# Fitting a nanobody to a NIPSNAP family protein

The site on this NIPSNAP family containing protein, from an Actinomycetes bacterium, posed a problem of mixed chemistry. Arginines and lysines lay among glutamates and aromatic rings, so a binder had to cover hydrophobic surface while finding partners for charges of both signs. All structures and binding outcomes here came from a predictive model, not from measurement.

Target sequence: MKTTQLRRYEIQPGAMDAFVEWFSGPLVTARTAHGFHPESAFVDSRENLFFWVVSHEGAEDEFLAAEKIYEESAERALAFESYPGTITAKQASIVRPIPV

Starting nanobody sequence: EVQLVESGGGLVQPGGSLRLSCAASGFTRPIFWMAWFRQAPGKEREFVAESLRGGKTHYGASVVGRFTMSRDDSKNTVYLQMNSLRAEDTAVYYCAAMEDIDTSAGDLYWGQGTLVTVSS

Here is the predicted structure of the unmutated complex.
Amino acid sequence: MKTTQLRRYEIQPGAMDAFVEWFSGPLVTARTAHGFHPESAFVDSRENLFFWVVSHEGAEDEFLAAEKIYEESAERALAFESYPGTITAKQASIVRPIPV
Amino acid sequence: EVQLVESGGGLVQPGGSLRLSCAASGFTRPIFWMAWFRQAPGKEREFVAESLRGGKTHYGASVVGRFTMSRDDSKNTVYLQMNSLRAEDTAVYYCAAMEDIDTSAGDLYWGQGTLVTVSS
């Protein structure tokens, strides 16, 4: 069983490249260390939006418990040392992937 | 009930200073991200500053070197010290908060704003 989440960030205008560099390196490294698997990621440069899909083994309760451990972890703290300060809003939804 | 209450706005002359405060209440866990935005009439809302709990502060290009953000986690309060104020700093200043920015925790919350007017 796997839990999947769709995430949407608003990114400061002009800051998308810095954000993507940080996301793809330090952030993904910290997430992966805690069993999170990035499934896909997308940039909408016109609207300054970033979307990504992330999964973790287990049910929703286990996903949320893993996030809580990750939030307090040394790996997350290390990733945020290089955070460029670009996210200005976020939304997240647990989603069910469908065959297409 | 989650609330963000800004205070400290007012009328000030160019070159003057103001200190804004934003007090947060009703959050059930520590607040990772707190920020200041501003909106002048007829303009889009503009990022001013952000502070990560236990971490870095970042500033918008238009305010770097003039504004300083700080936080007092014991009071769940952030401050914005605004120095060398200019007419273009005239805006409603909004406080914003998220319990976390890269996990499921917390929605984005906004205060109601405090007006800063920089005029002779």

Numbering is sequential along each chain and follows no antibody scheme. Each trial mutated the baseline, the best design so far.

## Trial 1: Ile101 to Phe, Asp102 to Trp

This pair was predicted to bind far worse than the starting nanobody. In the binder's CDR3 loop, Ile101 had rested against target Phe80 and Tyr83, while Asp102 formed a salt bridge with target Arg76. The variant had no reliable pose, perhaps because the rings added bulk and removed a charge.

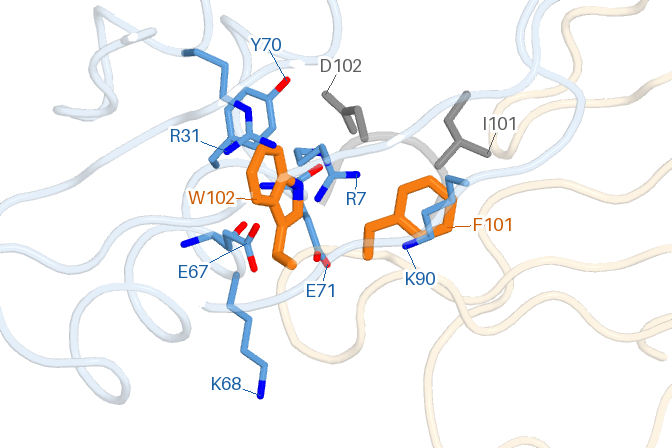
Ile101 to Phe and Asp102 to Trp overlaid on the baseline pose near target Arg31 and Tyr70, with old side chains gray, new ones orange and target residues blue. Dashes in these pictures mark polar contacts in a single prediction; the text counts only contacts that most of the models share.

## Trial 2: Arg29 to Lys, Leu52 to Ser

These mutations were predicted to be severely damaging. Lys29 in CDR1 preserved the salt bridge to target Glu71. In CDR2, however, Leu52 had covered target Phe80 and Tyr83, whereas the small, polar serine only grazed Tyr83. Lost hydrophobic packing was the likelier cause, although contacts also shifted elsewhere.

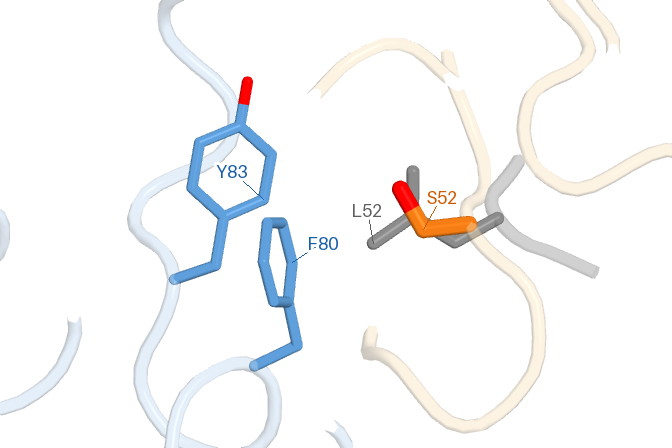
Leu52 to Ser beside target Phe80 and Tyr83.

## Trial 3: Thr103 to Asn, Ser104 to Ala

Predicted binding fell sharply, and the variant could not be placed with confidence. Binder Thr103 had hydrogen-bonded to target Glu71, and binder Ser104 to target Gln5 and Glu67. Hydroxyls are compact donors for carboxylates, so removing both plausibly loosened CDR3.

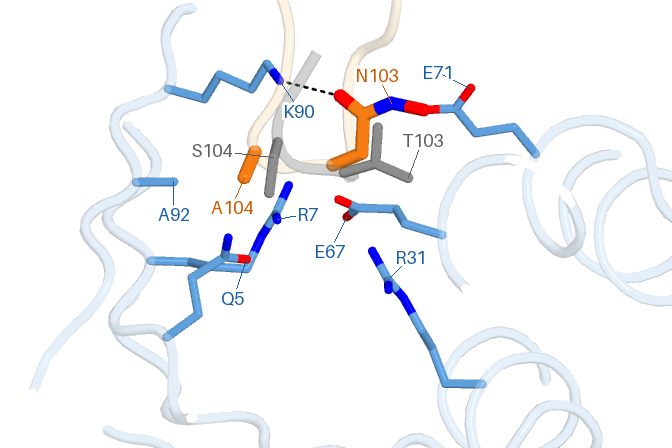
Thr103 to Asn and Ser104 to Ala near target Gln5, Glu67 and Glu71.

## Trial 4: Asp102 to Glu, Thr103 to Ala

The variant was predicted to bind much worse, with no dependable pose. Glutamate kept the charge but lengthened the side chain, while alanine lacked the groups that threonine had fitted against target Glu67, Tyr70 and Glu71. Either change could have been responsible.

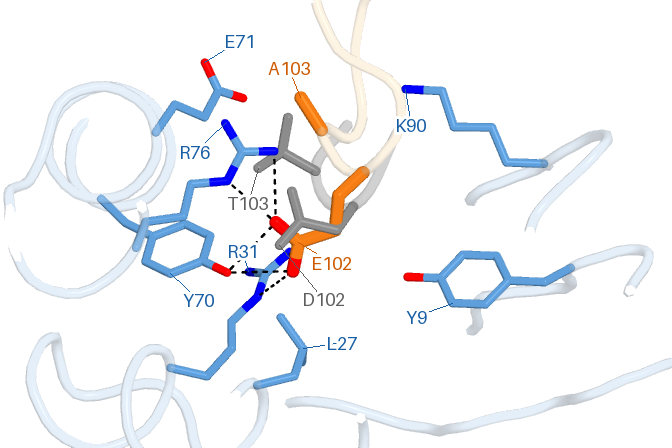
Asp102 to Glu and Thr103 to Ala among target Arg31, Tyr70, Glu71 and Arg76.

## Trial 5: Thr57 to Pro, Asp102 to Glu

This combination was predicted to be advantageous and became the baseline. Glu102 formed salt bridges with both target Arg31 and Arg76, where aspartate had bridged only the latter, and added packing against target Leu27. The extra methylene apparently supplied useful reach. Binder position 57 made no consistent contact, though proline might have stiffened CDR2. The result cast suspicion on Ala103 in trial 4, without isolating it.

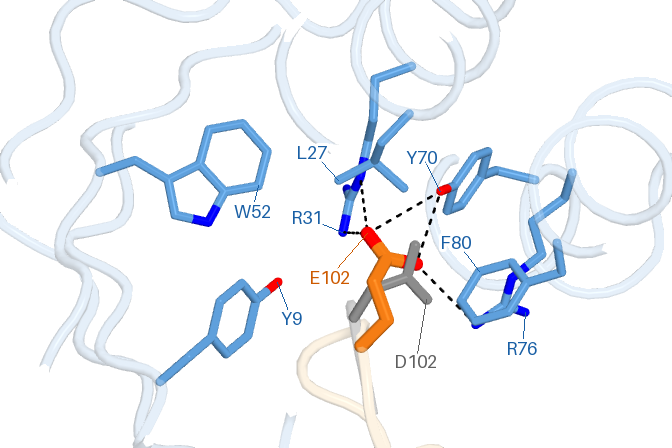
Asp102 to Glu with target Leu27, Arg31, Tyr70 and Arg76.

## Trial 6: Asp100 to Tyr, Ser104 to Asp

The pair was predicted to be strongly damaging and left the pose uncertain. Tyrosine removed the charge that had paired binder Asp100 with target Arg76. Asp104 put a negative charge where serine had bonded to target Glu67, probably inviting repulsion.

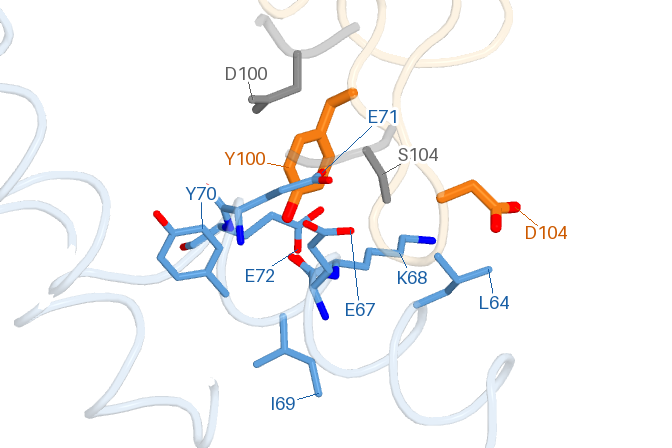
Asp100 to Tyr and Ser104 to Asp overlaid on the baseline pose near target Glu67 and Glu71.

## Trial 7: Glu50 to Met, Tyr59 to Gln, Ile101 to Val

This variant was predicted to bind far worse and could not be positioned reliably. In CDR2, Glu50 had lain against target Gly85 and Tyr59 had brushed target Gln12, while Ile101 in CDR3 met target Ile87. These modest contacts did not explain so large a loss.

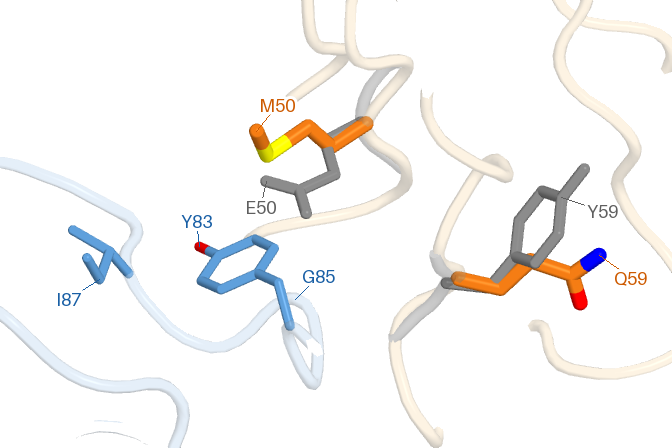
Glu50 to Met and Tyr59 to Gln on the baseline pose, with target Tyr83, Gly85 and Ile87.

## Trial 8: Asp100 to Glu, Ser104 to Gly

Much worse binding was predicted, without a trustworthy pose. Glycine removed the hydroxyl facing target Gln5 and Glu67 and may have made CDR3 too flexible. Glu100 remained acidic, but its length might have fitted poorly between target Arg76 and the like-charged Glu71.

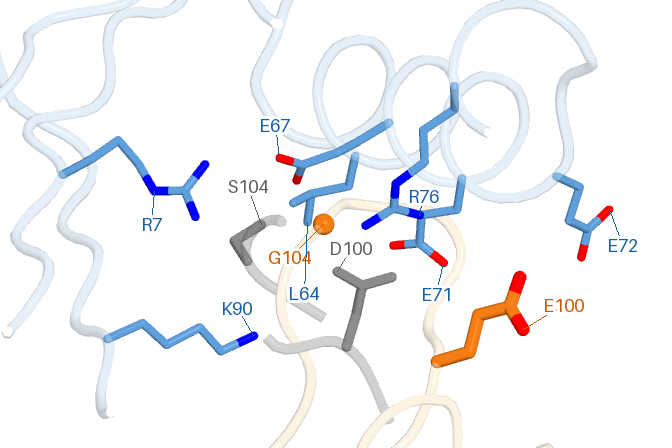
Asp100 to Glu and Ser104 to Gly on the baseline pose near target Glu67, Glu71 and Arg76.

## Trial 9: Thr103 to Ser, Ser104 to Asp, Ala105 to Trp

Together these were predicted to be highly damaging. With no clear pose, several explanations remained. Ser103 lacked threonine's packing methyl, Asp104 risked repelling target Glu67, and tryptophan added bulk where the binder's backbone had bonded to target Lys90.

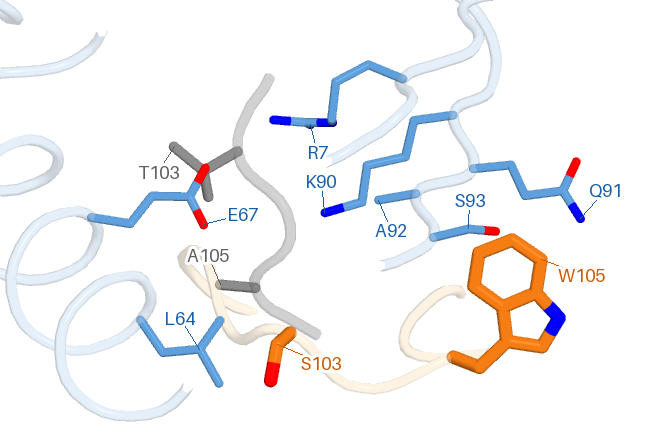
Thr103 to Ser and Ala105 to Trp on the baseline pose beside target Glu67 and Lys90.

## Trial 10: Phe32 to Val, Ala105 to Arg

The mutant was predicted to bind much worse, and its placement was unresolved. Phe32 in CDR1 had leaned on target Arg76 and Phe80, a surface valine was probably too small to cover. Arg105 may also have brought unwelcome positive charge toward target Lys90.

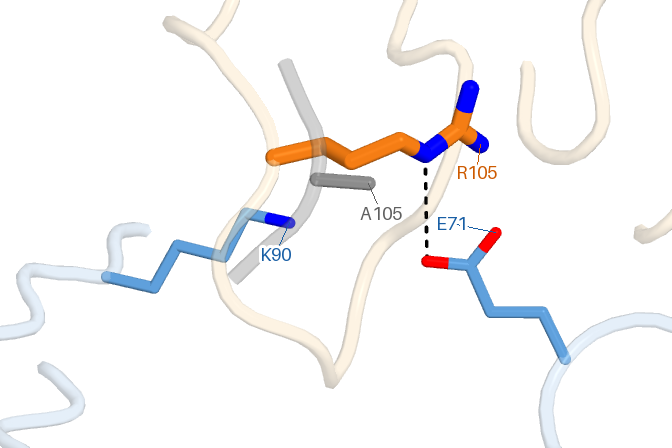
Ala105 to Arg with target Glu71 and Lys90.

## Trial 11: Ile101 to Leu, Ser104 to Met

These mutations were predicted to be very damaging. Leu101 retained contact with target Ile87 and added target Tyr83. Met104 merely rested against target Gln5, giving up serine's hydrogen bonds to that residue and target Glu67. The extra packing apparently could not repay those lost bonds.

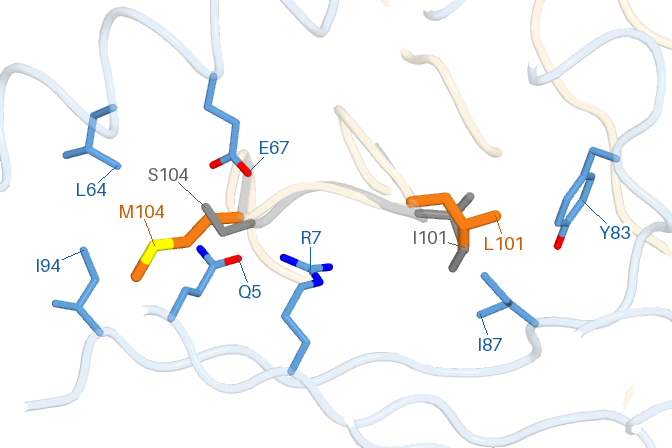
Ile101 to Leu and Ser104 to Met with target Gln5, Glu67, Tyr83 and Ile87.

## Trial 12: Glu50 to Asp, Leu108 to Ala

This variant was predicted to bind better, and both mutations were carried forward. The shorter Asp50 exchanged packing on target Gly85 for glancing contact with target Tyr83, Gly85 and Ile87. Position 108 in CDR3 had no stable contact before or after, so the contacts left the gain unexplained.

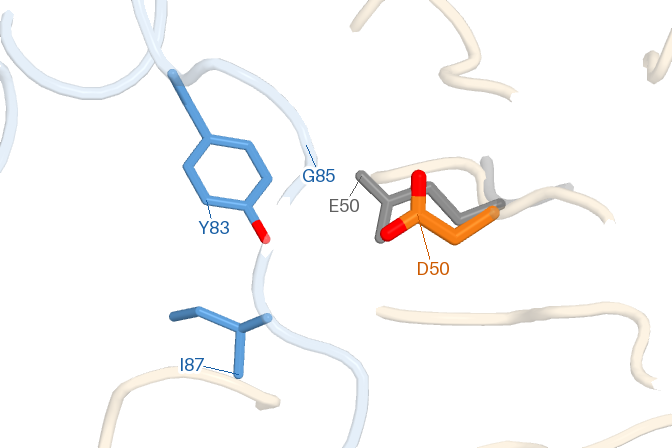
Glu50 to Asp near target Tyr83, Gly85 and Ile87.

## Trial 13: Phe32 to Trp, Gly55 to Leu, Ala105 to Ser

The set was predicted to be advantageous and joined the baseline. Trp32 kept an aromatic face against target Arg76 and Phe80, and Leu55 in CDR2 reached that same phenylalanine, where glycine had made no lasting contact. Ser105 retained the backbone bond to target Lys90 and added hydrogen bonds to target Lys68 and Glu71. Binder Glu99 also gained a salt bridge to target Lys68. Any of these could have contributed.

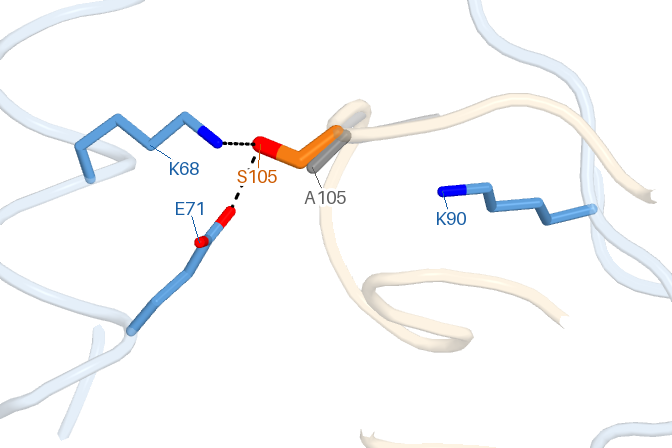
Ala105 to Ser among target Lys68, Glu71 and Lys90.

## Trial 14: Asp100 to Arg, Ile101 to Leu, Ser105 to Gly

Predicted binding dropped steeply, and no convincing pose emerged. Arg100 reversed the charge facing target Arg76, and Gly105 removed the hydroxyl serving target Lys68 and Glu71. Both seemed more disruptive than leucine beside target Ile87, although Leu101 had also featured in the loss in trial 11.

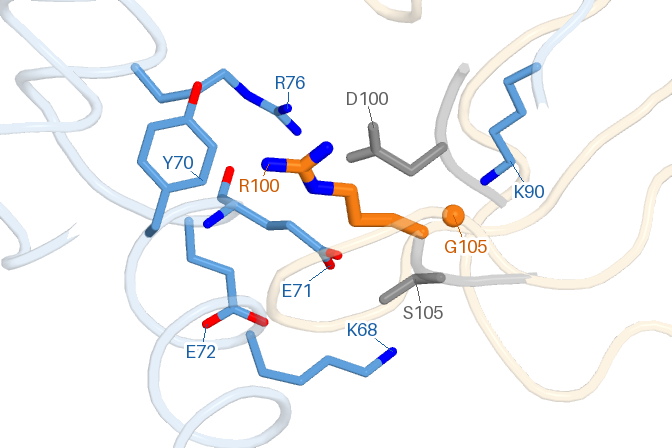
Asp100 to Arg and Ser105 to Gly on the baseline pose near target Lys68, Glu71 and Arg76.

## Trial 15: Asp100 to Tyr, Glu102 to Met

This pair was predicted to bind far worse, with its position in doubt. Both binder acids had paired with target Arg76, and Glu102 also with target Arg31. Methionine approximates glutamate's length without its charge, so the arginines probably lost their partners.

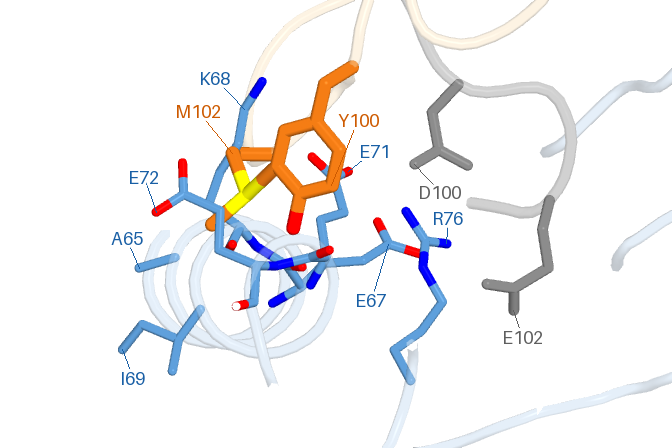
Asp100 to Tyr and Glu102 to Met on the baseline pose near target Glu71 and Arg76.

## Trial 16: Glu99 to Gly, Ser104 to Thr

The combination was predicted to be severely damaging. Thr104 kept serine's hydrogen bonds, added another to target Arg7 and touched target Leu64. However, Gly99 lost the salt bridge to target Lys68, and binder Ser105 and Gly106 lost bonds to target Lys68 and Lys90, respectively. Either glycine's flexibility or threonine's branching may have disturbed the loop, outweighing the local gains.

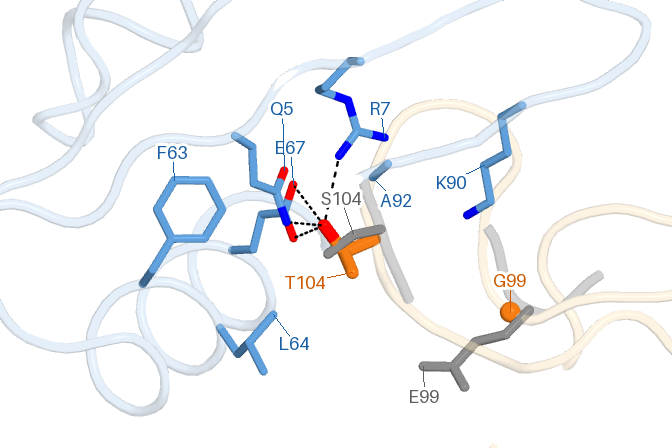
Glu99 to Gly and Ser104 to Thr with target Gln5, Arg7, Leu64 and Glu67.

## Trial 17: Glu102 to Ile, Ser104 to Asp

The variant was predicted to bind much worse and lacked a credible pose. Isoleucine could replace neither glutamate's salt bridges nor its side-chain hydrogen bond to target Tyr70. Asp104 again threatened to repel target Glu67, though it was never tested alone.

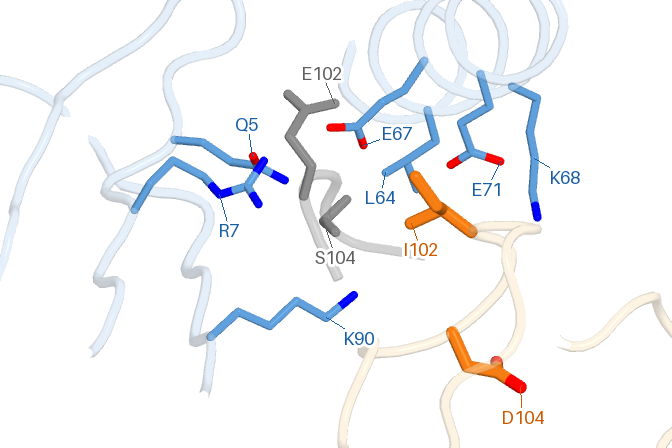
Glu102 to Ile and Ser104 to Asp on the baseline pose near target Gln5, Arg7 and Glu67.

## Trial 18: Ile101 to Ala, Thr103 to Ile

These changes were predicted to be strongly damaging, leaving no dependable structure of the complex. Ala101 was probably too short to reach target Ile87. Ile103 kept threonine's branching but could offer no side-chain hydrogen bond to target Glu71.

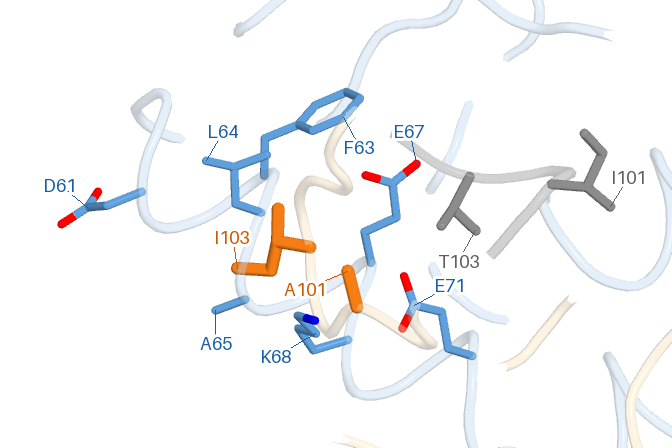
Ile101 to Ala and Thr103 to Ile on the baseline pose near target Leu64, Glu67 and Glu71.

## Trial 19: Asp100 to Thr, Thr103 to Gly, Ser105 to Arg

Far worse binding was predicted, and the pose was uncertain. Thr100 lacked the charge for target Arg76, Gly103 had no side chain to set against target Tyr70, and Arg105 put a long cation near target Lys68 and Lys90. Each could have weakened the polar network.

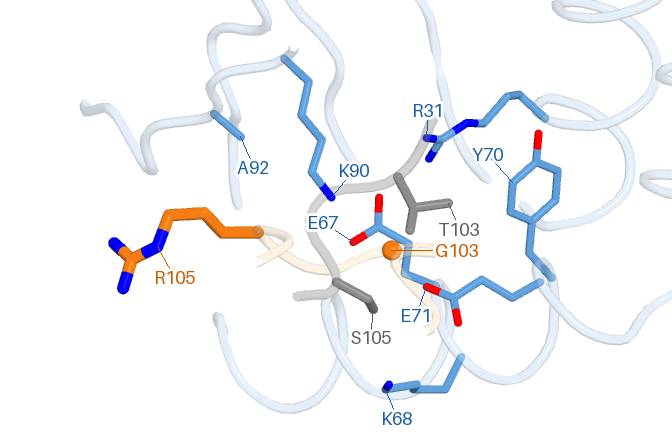
Thr103 to Gly and Ser105 to Arg on the baseline pose near target Lys68, Tyr70 and Lys90.

## The resulting design

The best design was the baseline set in trial 13, which was predicted to bind far better than the start, with a confidently modelled interface. It carried Phe32 to Trp, Glu50 to Asp, Gly55 to Leu, Thr57 to Pro, Asp102 to Glu, Ala105 to Ser and Leu108 to Ala.

Final sequence: EVQLVESGGGLVQPGGSLRLSCAASGFTRPIWWMAWFRQAPGKEREFVADSLRGLKPHYGASVVGRFTMSRDDSKNTVYLQMNSLRAEDTAVYYCAAMEDIETSSGDAYWGQGTLVTVSS

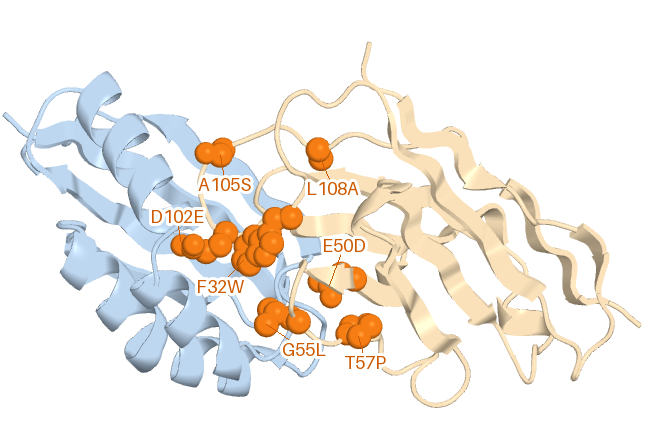
The final complex, with the target pale blue, the binder pale orange and side chains that differ from the start as orange spheres.

## What this target wants from a binder

The predictions favored a closely fitted polar CDR3, although mutations always came in groups, so preferences at single positions remained inferences. Binder Asp100 and Glu102 supplied acids for target Arg76, with the longer glutamate also bridging to target Arg31, while binder Glu99 paired with target Lys68. Small hydroxyl side chains at binder Thr103, Ser104 and Ser105 suited target Glu67 and Glu71, and the loop's backbone bonded to target Arg7, Tyr9 and Lys90.

Around this loop, the predictions favored hydrophobic cover: an aromatic ring at binder position 32 and leucines at 52 and 55 around target Phe80, with binder Ile101 against target Ile87. Framework Phe37 and Phe47 met target Thr88 but were never varied.

Disfavored designs removed the CDR3 acids, placed charged or bulky residues at binder positions 103 to 105, or shrank the side chains covering target Phe80. Even conservative CDR3 substitutions appeared in heavy predicted losses, suggesting that length and shape mattered alongside charge.